Biochemist: The target is a cupin type-2 domain-containing protein from the Terrabacteria group, and the binder is a 71-residue minibinder.

Target sequence: MQIDPHTPTTKNPPEQFTGDVWLDRIAFPRDPGQRMVVAKVRFAPGARTAWHSHAHGQTLHIAEGTAWVKSRGGPKVEAHAGQTLYCPPNEQHWHGASADSFMEHLAMLDNADDPATTTTWLEHVTDDEYLTG

Starting design: GKEEIVDYMYERMKGNIFMPEFTREEFKEMLLEYLEANGIDPDESFEELKEKIDADLRKLMVHMVKFAERR

Folding the sequences together gives this model.
């Protein structure tokens, strides 16, 4: 067992995010039998993902701040540090920080066998949608 | 050719933000190394290369991680 090399923080792309979002990769498949990925994701106030889904679902654990989360057709939900959310396979959703705080969460999910299909990215979330839900 | 498969795979894979990031040049080097390591002739047609890569995408994922760790 060895300590992993330092991996620099990356900034998430504007094609898939609105506002400033940073990602640290914690775990990824190192053997063909493994599927798990874990990332730590930090959102500036107002920042959020585009609408998207995950082939095998996703668990979010809120480590800091206040998250806003919404599934397509459902209500906007507020989550706080220490809380965990589960998004089922193929459920379209978005998430991000509330308007007045940074938010940081772990993202935990399985890669699909075809890693290009792990995430399906959809349209951006407008300011109006973000604020009104 | 090999240029086509590199472009195709790069664009296909870059949307997965949980896997290591590559420049296009790094991705090309990684993919060509993967083909050689697996005994796949890079001069095969696009369709043949795609089929062989698609047959074991989990093996490609591991190669991507290993390449990123040593670059």
């Amino acid at each position: 067992m060895q300590i992993d090399p330092h991996t620099p923080t990356t900034k998430n792309p504007p094609e898939q995010f609105t506002g400033d979002v940073w990602l640290d990769r914690i775990a990824f498949p190192r053997d063909p039998g493994q599927r798990m990925v874990v990332a730590k994701v930090r959102f500036a106030p107002g920042a959020r993902t585009a609408w998207h889904s995950h082939a095998h679902g996703q668990t979010l654990h809120i480590a800091e701040g206040t998250a806003w989360v919404k599934s397509r057709g459902g209500p906007k939900v507020e989550a706080h540090a220490g809380q965990t959310l589960y998004c089922p396979p193929n459920e379209q959703h978005w998430h991000g920080a509330s308007a007045d705080s940074f938010m940081e969460h772990l993202a935990m999910l399985d890669n699909a066998d075809d890693p290009a299909t792990t995430t399906t990215w959809l349209e951006h979330v407008t300011d109006d949608e973000y604020l009104t839900g | 050719g090999k240029e086509e498969i590199v472009d195709y795979m790069y664009e296909r894979m870059k949307g997965n933000i949980f896997m290591p990031e590559f420049t296009r040049e790094e991705f090309k080097e990684m993919l060509l190394e993967y083909l050689e390591a697996n005994g796949i002739d890079p001069d095969e047609s696009f369709e043949e290369l795609k089929e062989k890569i698609d047959a074991d995408l989990r093996k490609l994922m591991v190669h991507m991680v290993k390449f990123a760790e040593r670059r």

How does the binder sit?

Structural biologist: Every structure and outcome here comes from a computed prediction of the interface, not from measurement. In a binder loop, I17 rests against target F17 and L23, while F18 lies on the strand residues V37, A39, A107 and L109 of the target. Binder N16 hydrogen-bonds to target N111 and the P115 backbone, and the loop's backbone bonds to target R25.

Along binder helix 4, L57 and M61 meet target P115, R58 pairs with target D113, V62 covers target R30 to P32, V65 touches target F28, and E69 pairs with target R30. Helix 1 adds a salt bridge from R12 to target D114.

Biochemist: I17A in the binder would impair predicted recognition of the target. True?

Structural biologist: True, recognition is predicted to suffer. Alanine removes most of the hydrophobic side chain lying against target F17 and L23. The design cannot be placed reliably, so lost packing is an inferred cause.

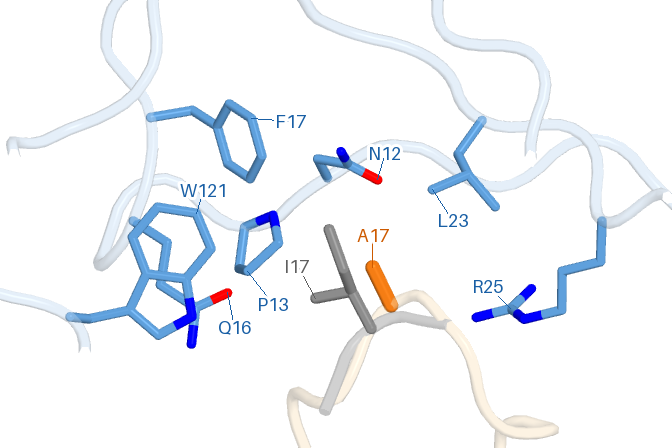
Binder I17A near target F17, L23 and R25, with the old side chain gray, the new one orange and target residues blue. Throughout, dashed lines are the polar contacts of just the one model drawn; the text counts only contacts that most of the models share.

Biochemist: Should I expect N16P with I17A to boost binding?

Structural biologist: No, expect a steep decline, beyond that of I17A alone. The pose is uncertain, but proline lacks the side-chain amide that can bond to target N111, and it may also distort the loop.

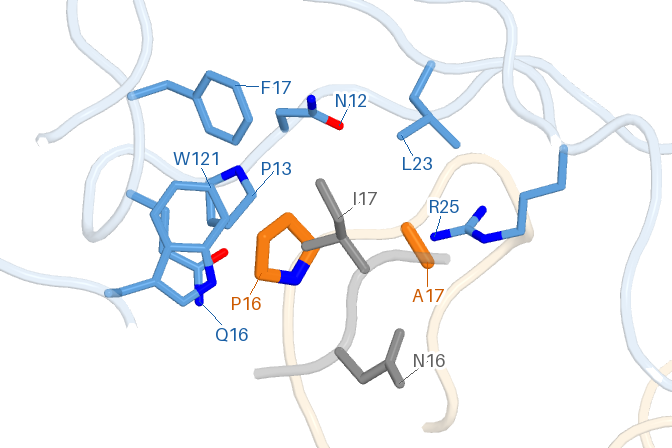
N16P and I17A laid onto the earlier pose, near target F17, L23 and W121.

Biochemist: Does the design with N16D and I17A lose predicted affinity?

Structural biologist: Yes, much more is predicted to be lost than with I17A alone, and no dependable pose emerges. Aspartate has asparagine's shape, but its charged side chain cannot donate a hydrogen bond to the target's P115 backbone, which may explain the extra cost.

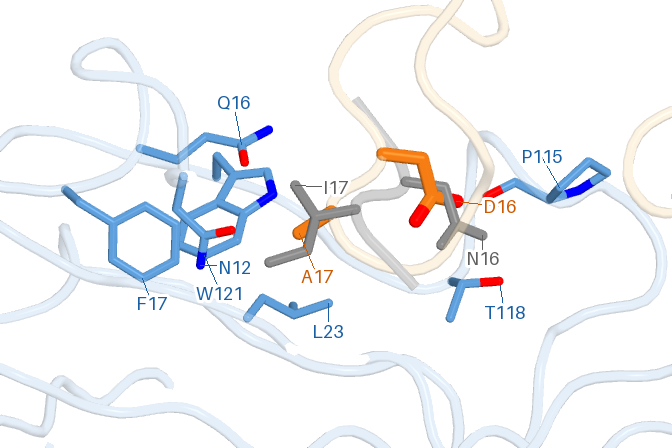
N16D and I17A near target F17, L23 and P115.

Biochemist: Any predicted binding penalty from N16Y with L57T?

Structural biologist: Yes, a large computed penalty, with the placement unresolved. Tyrosine may be too bulky for asparagine's site by target N111, and threonine offers less surface to target D114 and P115. Either could be responsible.

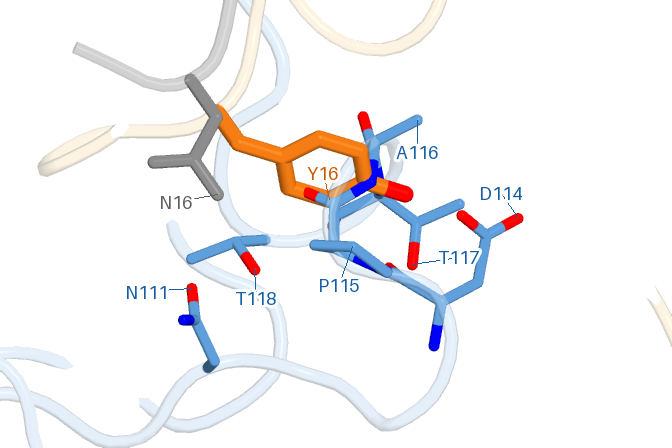
N16Y laid onto the earlier pose, near target N111, D114 and P115.

Biochemist: Could E69D cost the binder some of its modelled grip?

Structural biologist: No, the modelled grip stays about as before. The shorter acid on helix 4 keeps the salt bridge to target R30 and no longer sits close to the like-charged target D4. Elsewhere, contacts with target W121 and A107 drop out, perhaps offsetting that relief. The starting sequence remains the working design.

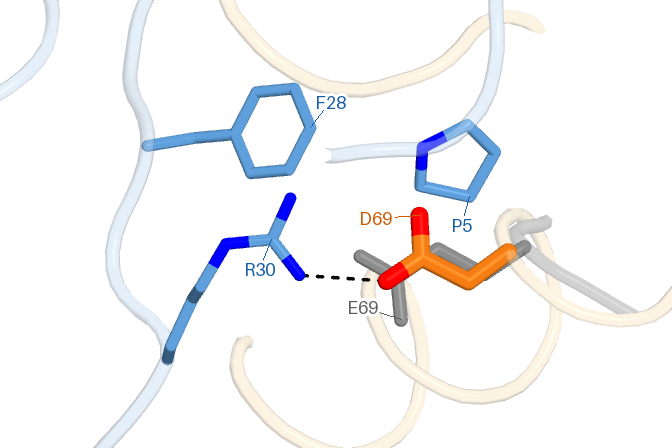
E69D near target P5, F28 and R30.

Biochemist: E21K with L57R would impair predicted recognition. True?

Structural biologist: Not true; predicted recognition stays steady. Loop position 21 only grazes target T10 and R25 with either charge. At 57, arginine gives up packing against target P115 but forms a salt bridge with target D114, apparently an even trade. Neither substitution is kept.

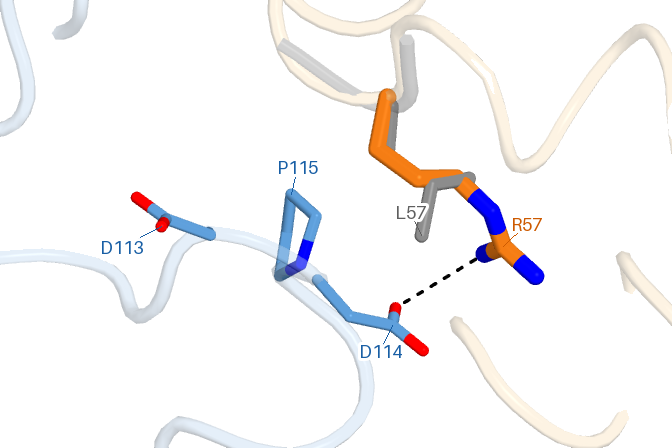
L57R near target D113, D114 and P115.

Biochemist: Should I expect M19W with M61Y to boost binding?

Structural biologist: No, expect a sharp decline. Binder M19 bonds to target R25 through its backbone, and M61 fits against target N111 and P115. Rigid rings may not fit where flexible methionines do, but there is no trustworthy pose to show it.

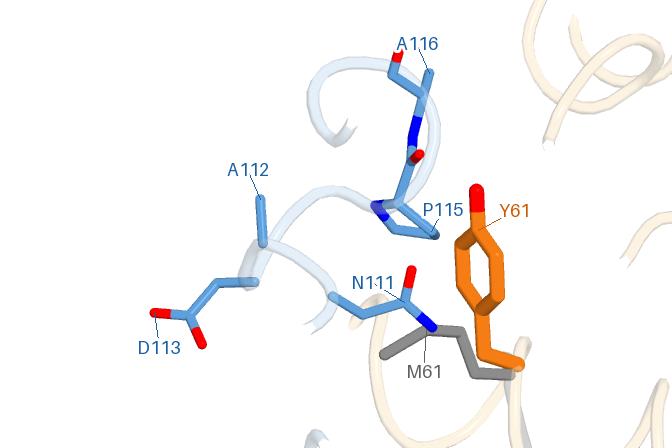
M61Y laid onto the earlier pose, near target N111, A112 and P115.

Biochemist: Does the design with N16L and F18M lose predicted affinity?

Structural biologist: Yes, predicted affinity is lost. Leucine cannot make asparagine's side-chain hydrogen bonds, and methionine lacks the flat ring that covers target V37, A39 and L109. The new contacts are uncertain, and the two effects cannot be separated.

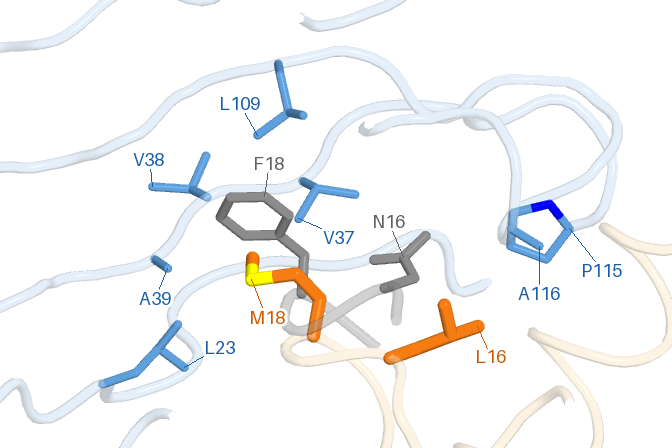
N16L and F18M near target V37, A39, L109 and P115.

Biochemist: Any predicted binding penalty from M61I with V62T?

Structural biologist: Yes, a penalty is predicted, and the binder has no clear placement. Isoleucine may lack methionine's reach toward target N111 and P115, while threonine puts a hydroxyl where valine lies against target R30 to P32.

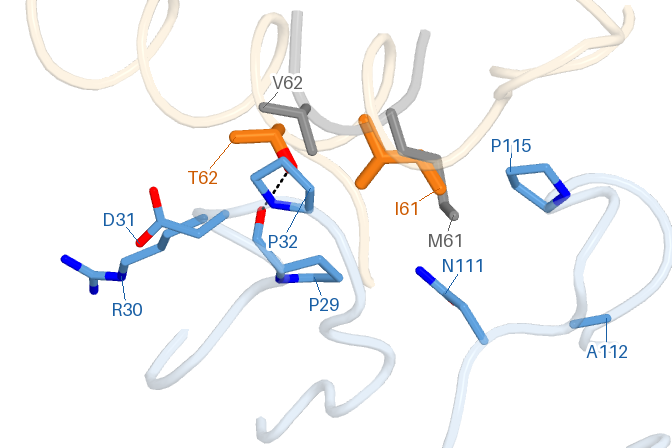
M61I and V62T near target R30, P32, N111 and P115.

Biochemist: Could V65N cost the binder some of its modelled grip?

Structural biologist: No, the modelled grip tightens. Valine simply touches target F28. Asparagine keeps that contact and adds hydrogen bonds to target R25 and the P29 backbone, so it seems to satisfy polar groups that valine cannot. The binder loop also adjusts: target R25 now bonds to the backbone of binder F18 instead of I17 and M19, and binder P20 rests against it. This becomes the working design.

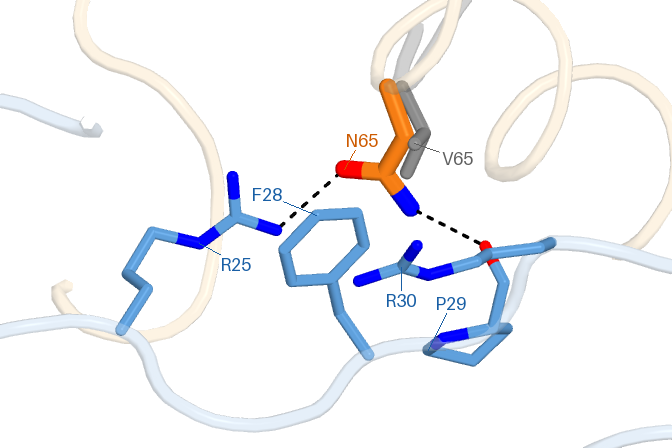
V65N near target R25, F28 and P29.

Biochemist: F18W with M61W would impair predicted recognition. True?

Structural biologist: True, predicted recognition is badly impaired. Binder F18 already covers target V37, A39 and L109, and M61 sits among target P29, N111 and P115. Tryptophan may overfill either site, though the pose is too uncertain to tell.

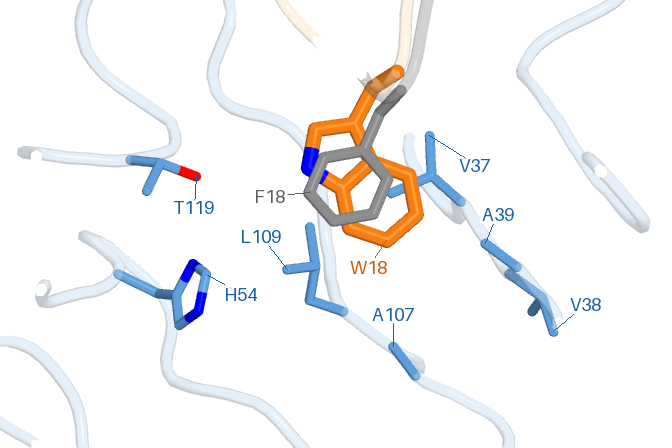
F18W near target V37, A39, H54 and L109.

Biochemist: Should I expect P20E to boost binding?

Structural biologist: No, expect a decline. Proline leans on target R25, whereas glutamate meets target P13, and the backbone bond from binder F18 to target R25 disappears. Proline plausibly holds the loop in a shape that suits this surface.

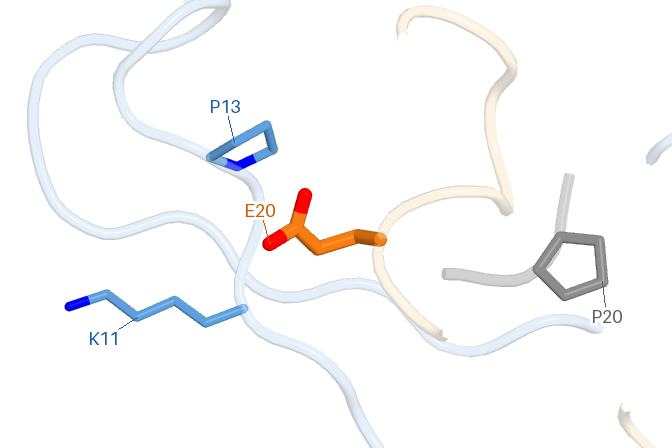
P20E near target K11 and P13, with the old binder laid onto the new pose.

Biochemist: Does the design with R58L and K66V lose predicted affinity?

Structural biologist: No, it gains predicted affinity. Binder R58 has a salt bridge to target D113 and a bond to the target's P32 backbone, but sits near the positive target R35. Leucine gives up both bonds and still lies against R35 and D113. Position 66 only brushes target R30 before and after. Removing positive charge near these target arginines may help, though neither substitution is tested alone. Both join V65N in the working design.

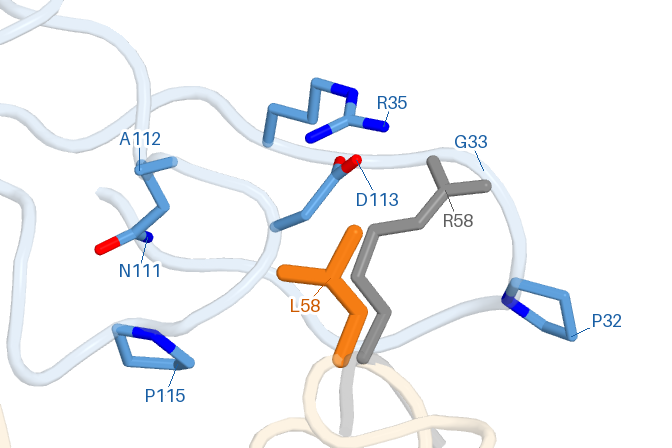
R58L near target P32, R35 and D113.

Biochemist: Any predicted binding penalty from P20Y?

Structural biologist: Yes, a heavy one is predicted. Tyrosine still contacts target R25, and only the contact between binder I17 and target N12 goes, so the contacts hardly explain the size. As with glutamate, losing proline's backbone restraint may be what matters.

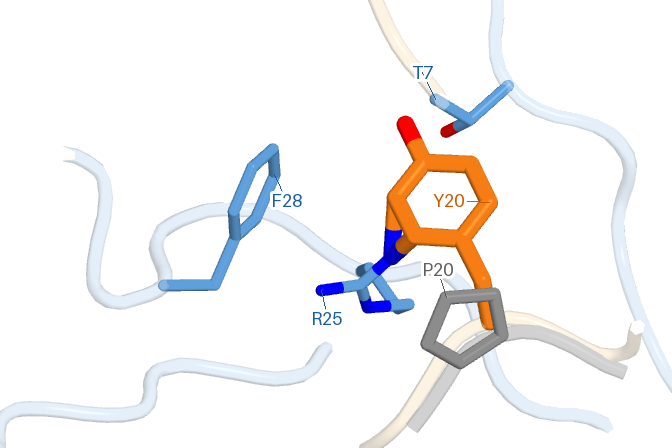
P20Y near target T7, R25 and F28.

Biochemist: Could L58R with N65V cost the binder some of its modelled grip?

Structural biologist: Yes, the modelled grip loosens greatly. Both positions revert to their starting residues: arginine regains its salt bridge to target D113 but again sits near target R35, and valine forfeits the bonds to target R25 and P29. Hydrogen bonds to target W121 and N111 return elsewhere, evidently without compensating.

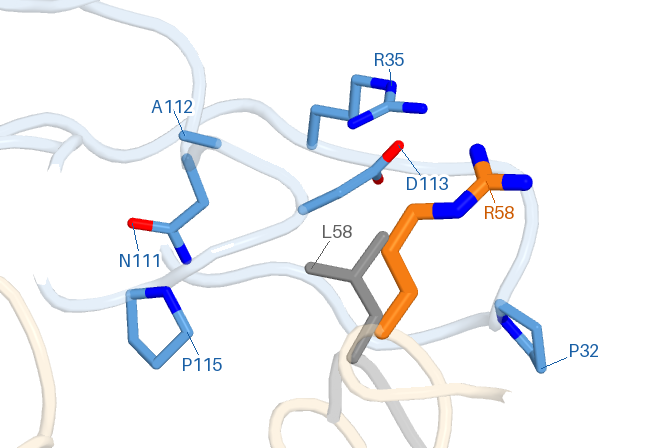
L58R near target P32, R35 and D113.

Biochemist: E21D with L58A would impair predicted recognition. True?

Structural biologist: True, predicted recognition is impaired. Either acid at 21 touches target T10, but alanine at 58 loses target R35 and scarcely reaches D113. That suggests leucine's bulk is useful, although E21D may contribute.

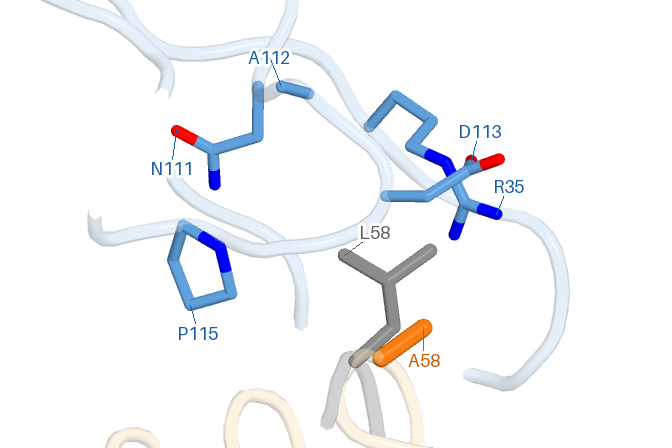
L58A near target R35, D113 and P115.

Biochemist: Should I expect F18D with E69A to boost binding?

Structural biologist: No, expect a decline. Aspartate finds a hydrogen bond to target T119 but abandons the hydrophobic patch of target L23, V37, A39 and L109. Alanine at 69 loses target F28 and the salt bridge to target R30. Both losses could matter.

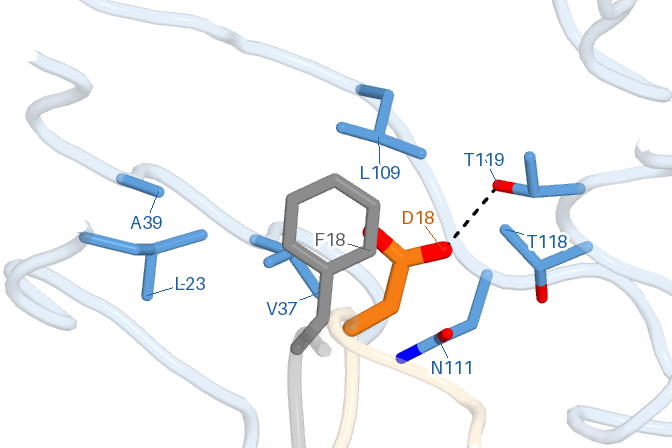
F18D near target L23, V37, L109 and T119.

Biochemist: Does the design with F18S and E69K lose predicted affinity?

Structural biologist: Yes, the predicted loss is large. Serine bonds to target N111 but retains only V37 from that patch. Lysine pairs with target D4 while bringing positive charge beside target R30. Binder I17 also loses target N12, P13 and F17, so the damage may spread along the loop.

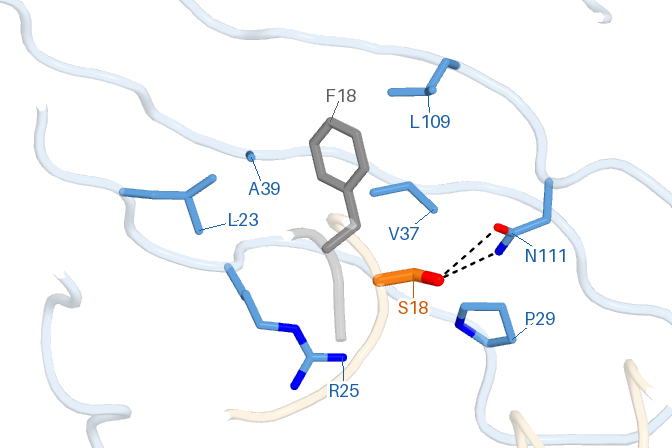
F18S near target V37, L109 and N111.

Biochemist: Any predicted binding penalty from G15K with V66M?

Structural biologist: None; it's a predicted bonus. Methionine lies against target R30, which valine hardly reaches. Lysine, at the end of helix 1, loses glycine's backbone bond to target Q16 and only skims the surface. Nearby, binder M13 and N16 gain packing against target P115, and N16 regains its bond to target N111. The benefit could come from either site, and both substitutions are kept.

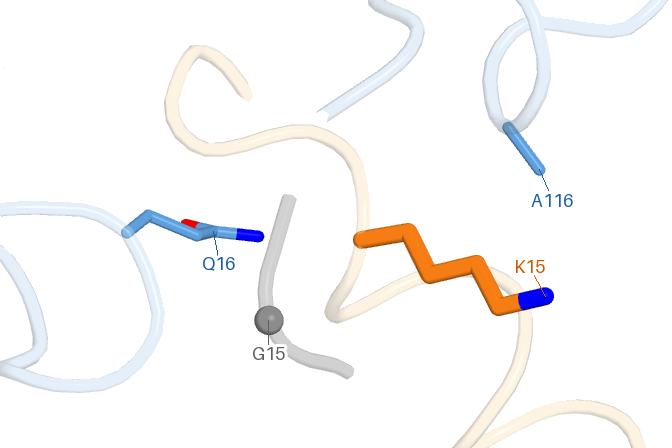
G15K near target Q16 and A116.

Biochemist: Which design comes out best overall?

Structural biologist: That one, carrying G15K, R58L, V65N and K66M relative to the start. Its predicted binding is far better than the starting design's, and its interface is modelled with confidence.

Final design: GKEEIVDYMYERMKKNIFMPEFTREEFKEMLLEYLEANGIDPDESFEELKEKIDADLLKLMVHMNMFAERR

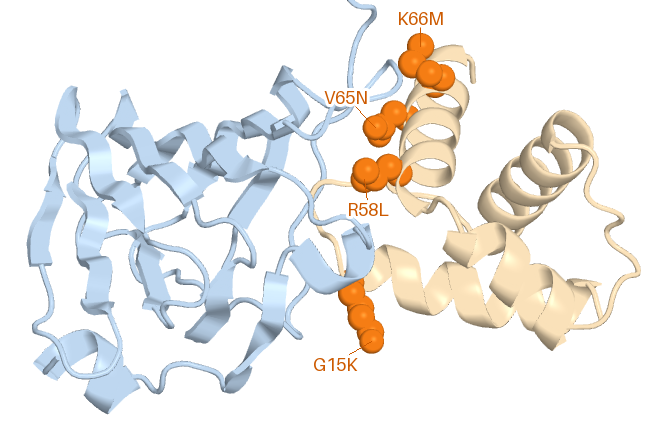
The final complex, with the target pale blue, the binder pale orange and side chains that differ from the start as orange spheres.

Biochemist: What does this target want from a binder?

Structural biologist: In the binder loop, the predictions favor a hydrogen-bonding asparagine at 16, isoleucine at 17 against target F17 and L23, phenylalanine at 18 on the hydrophobic strands, and proline at 20 beside target R25. On helix 4, the clearest single gain is asparagine at 65, bonding to target R25 and P29. Paired substitutions support leucine at 58, methionine at 61 and 66, and valine at 62. Binder R12 keeps its salt bridge to target D114, though it is never varied.

The predictions tolerate a shorter acid at 69, and lysine at 21 together with arginine at 57. They argue against trimming I17 or replacing P20. With less certainty about individual blame, they also disfavor replacing N16, small polar residues at 18, large aromatics at 61, and positive charge facing target R30 or R35.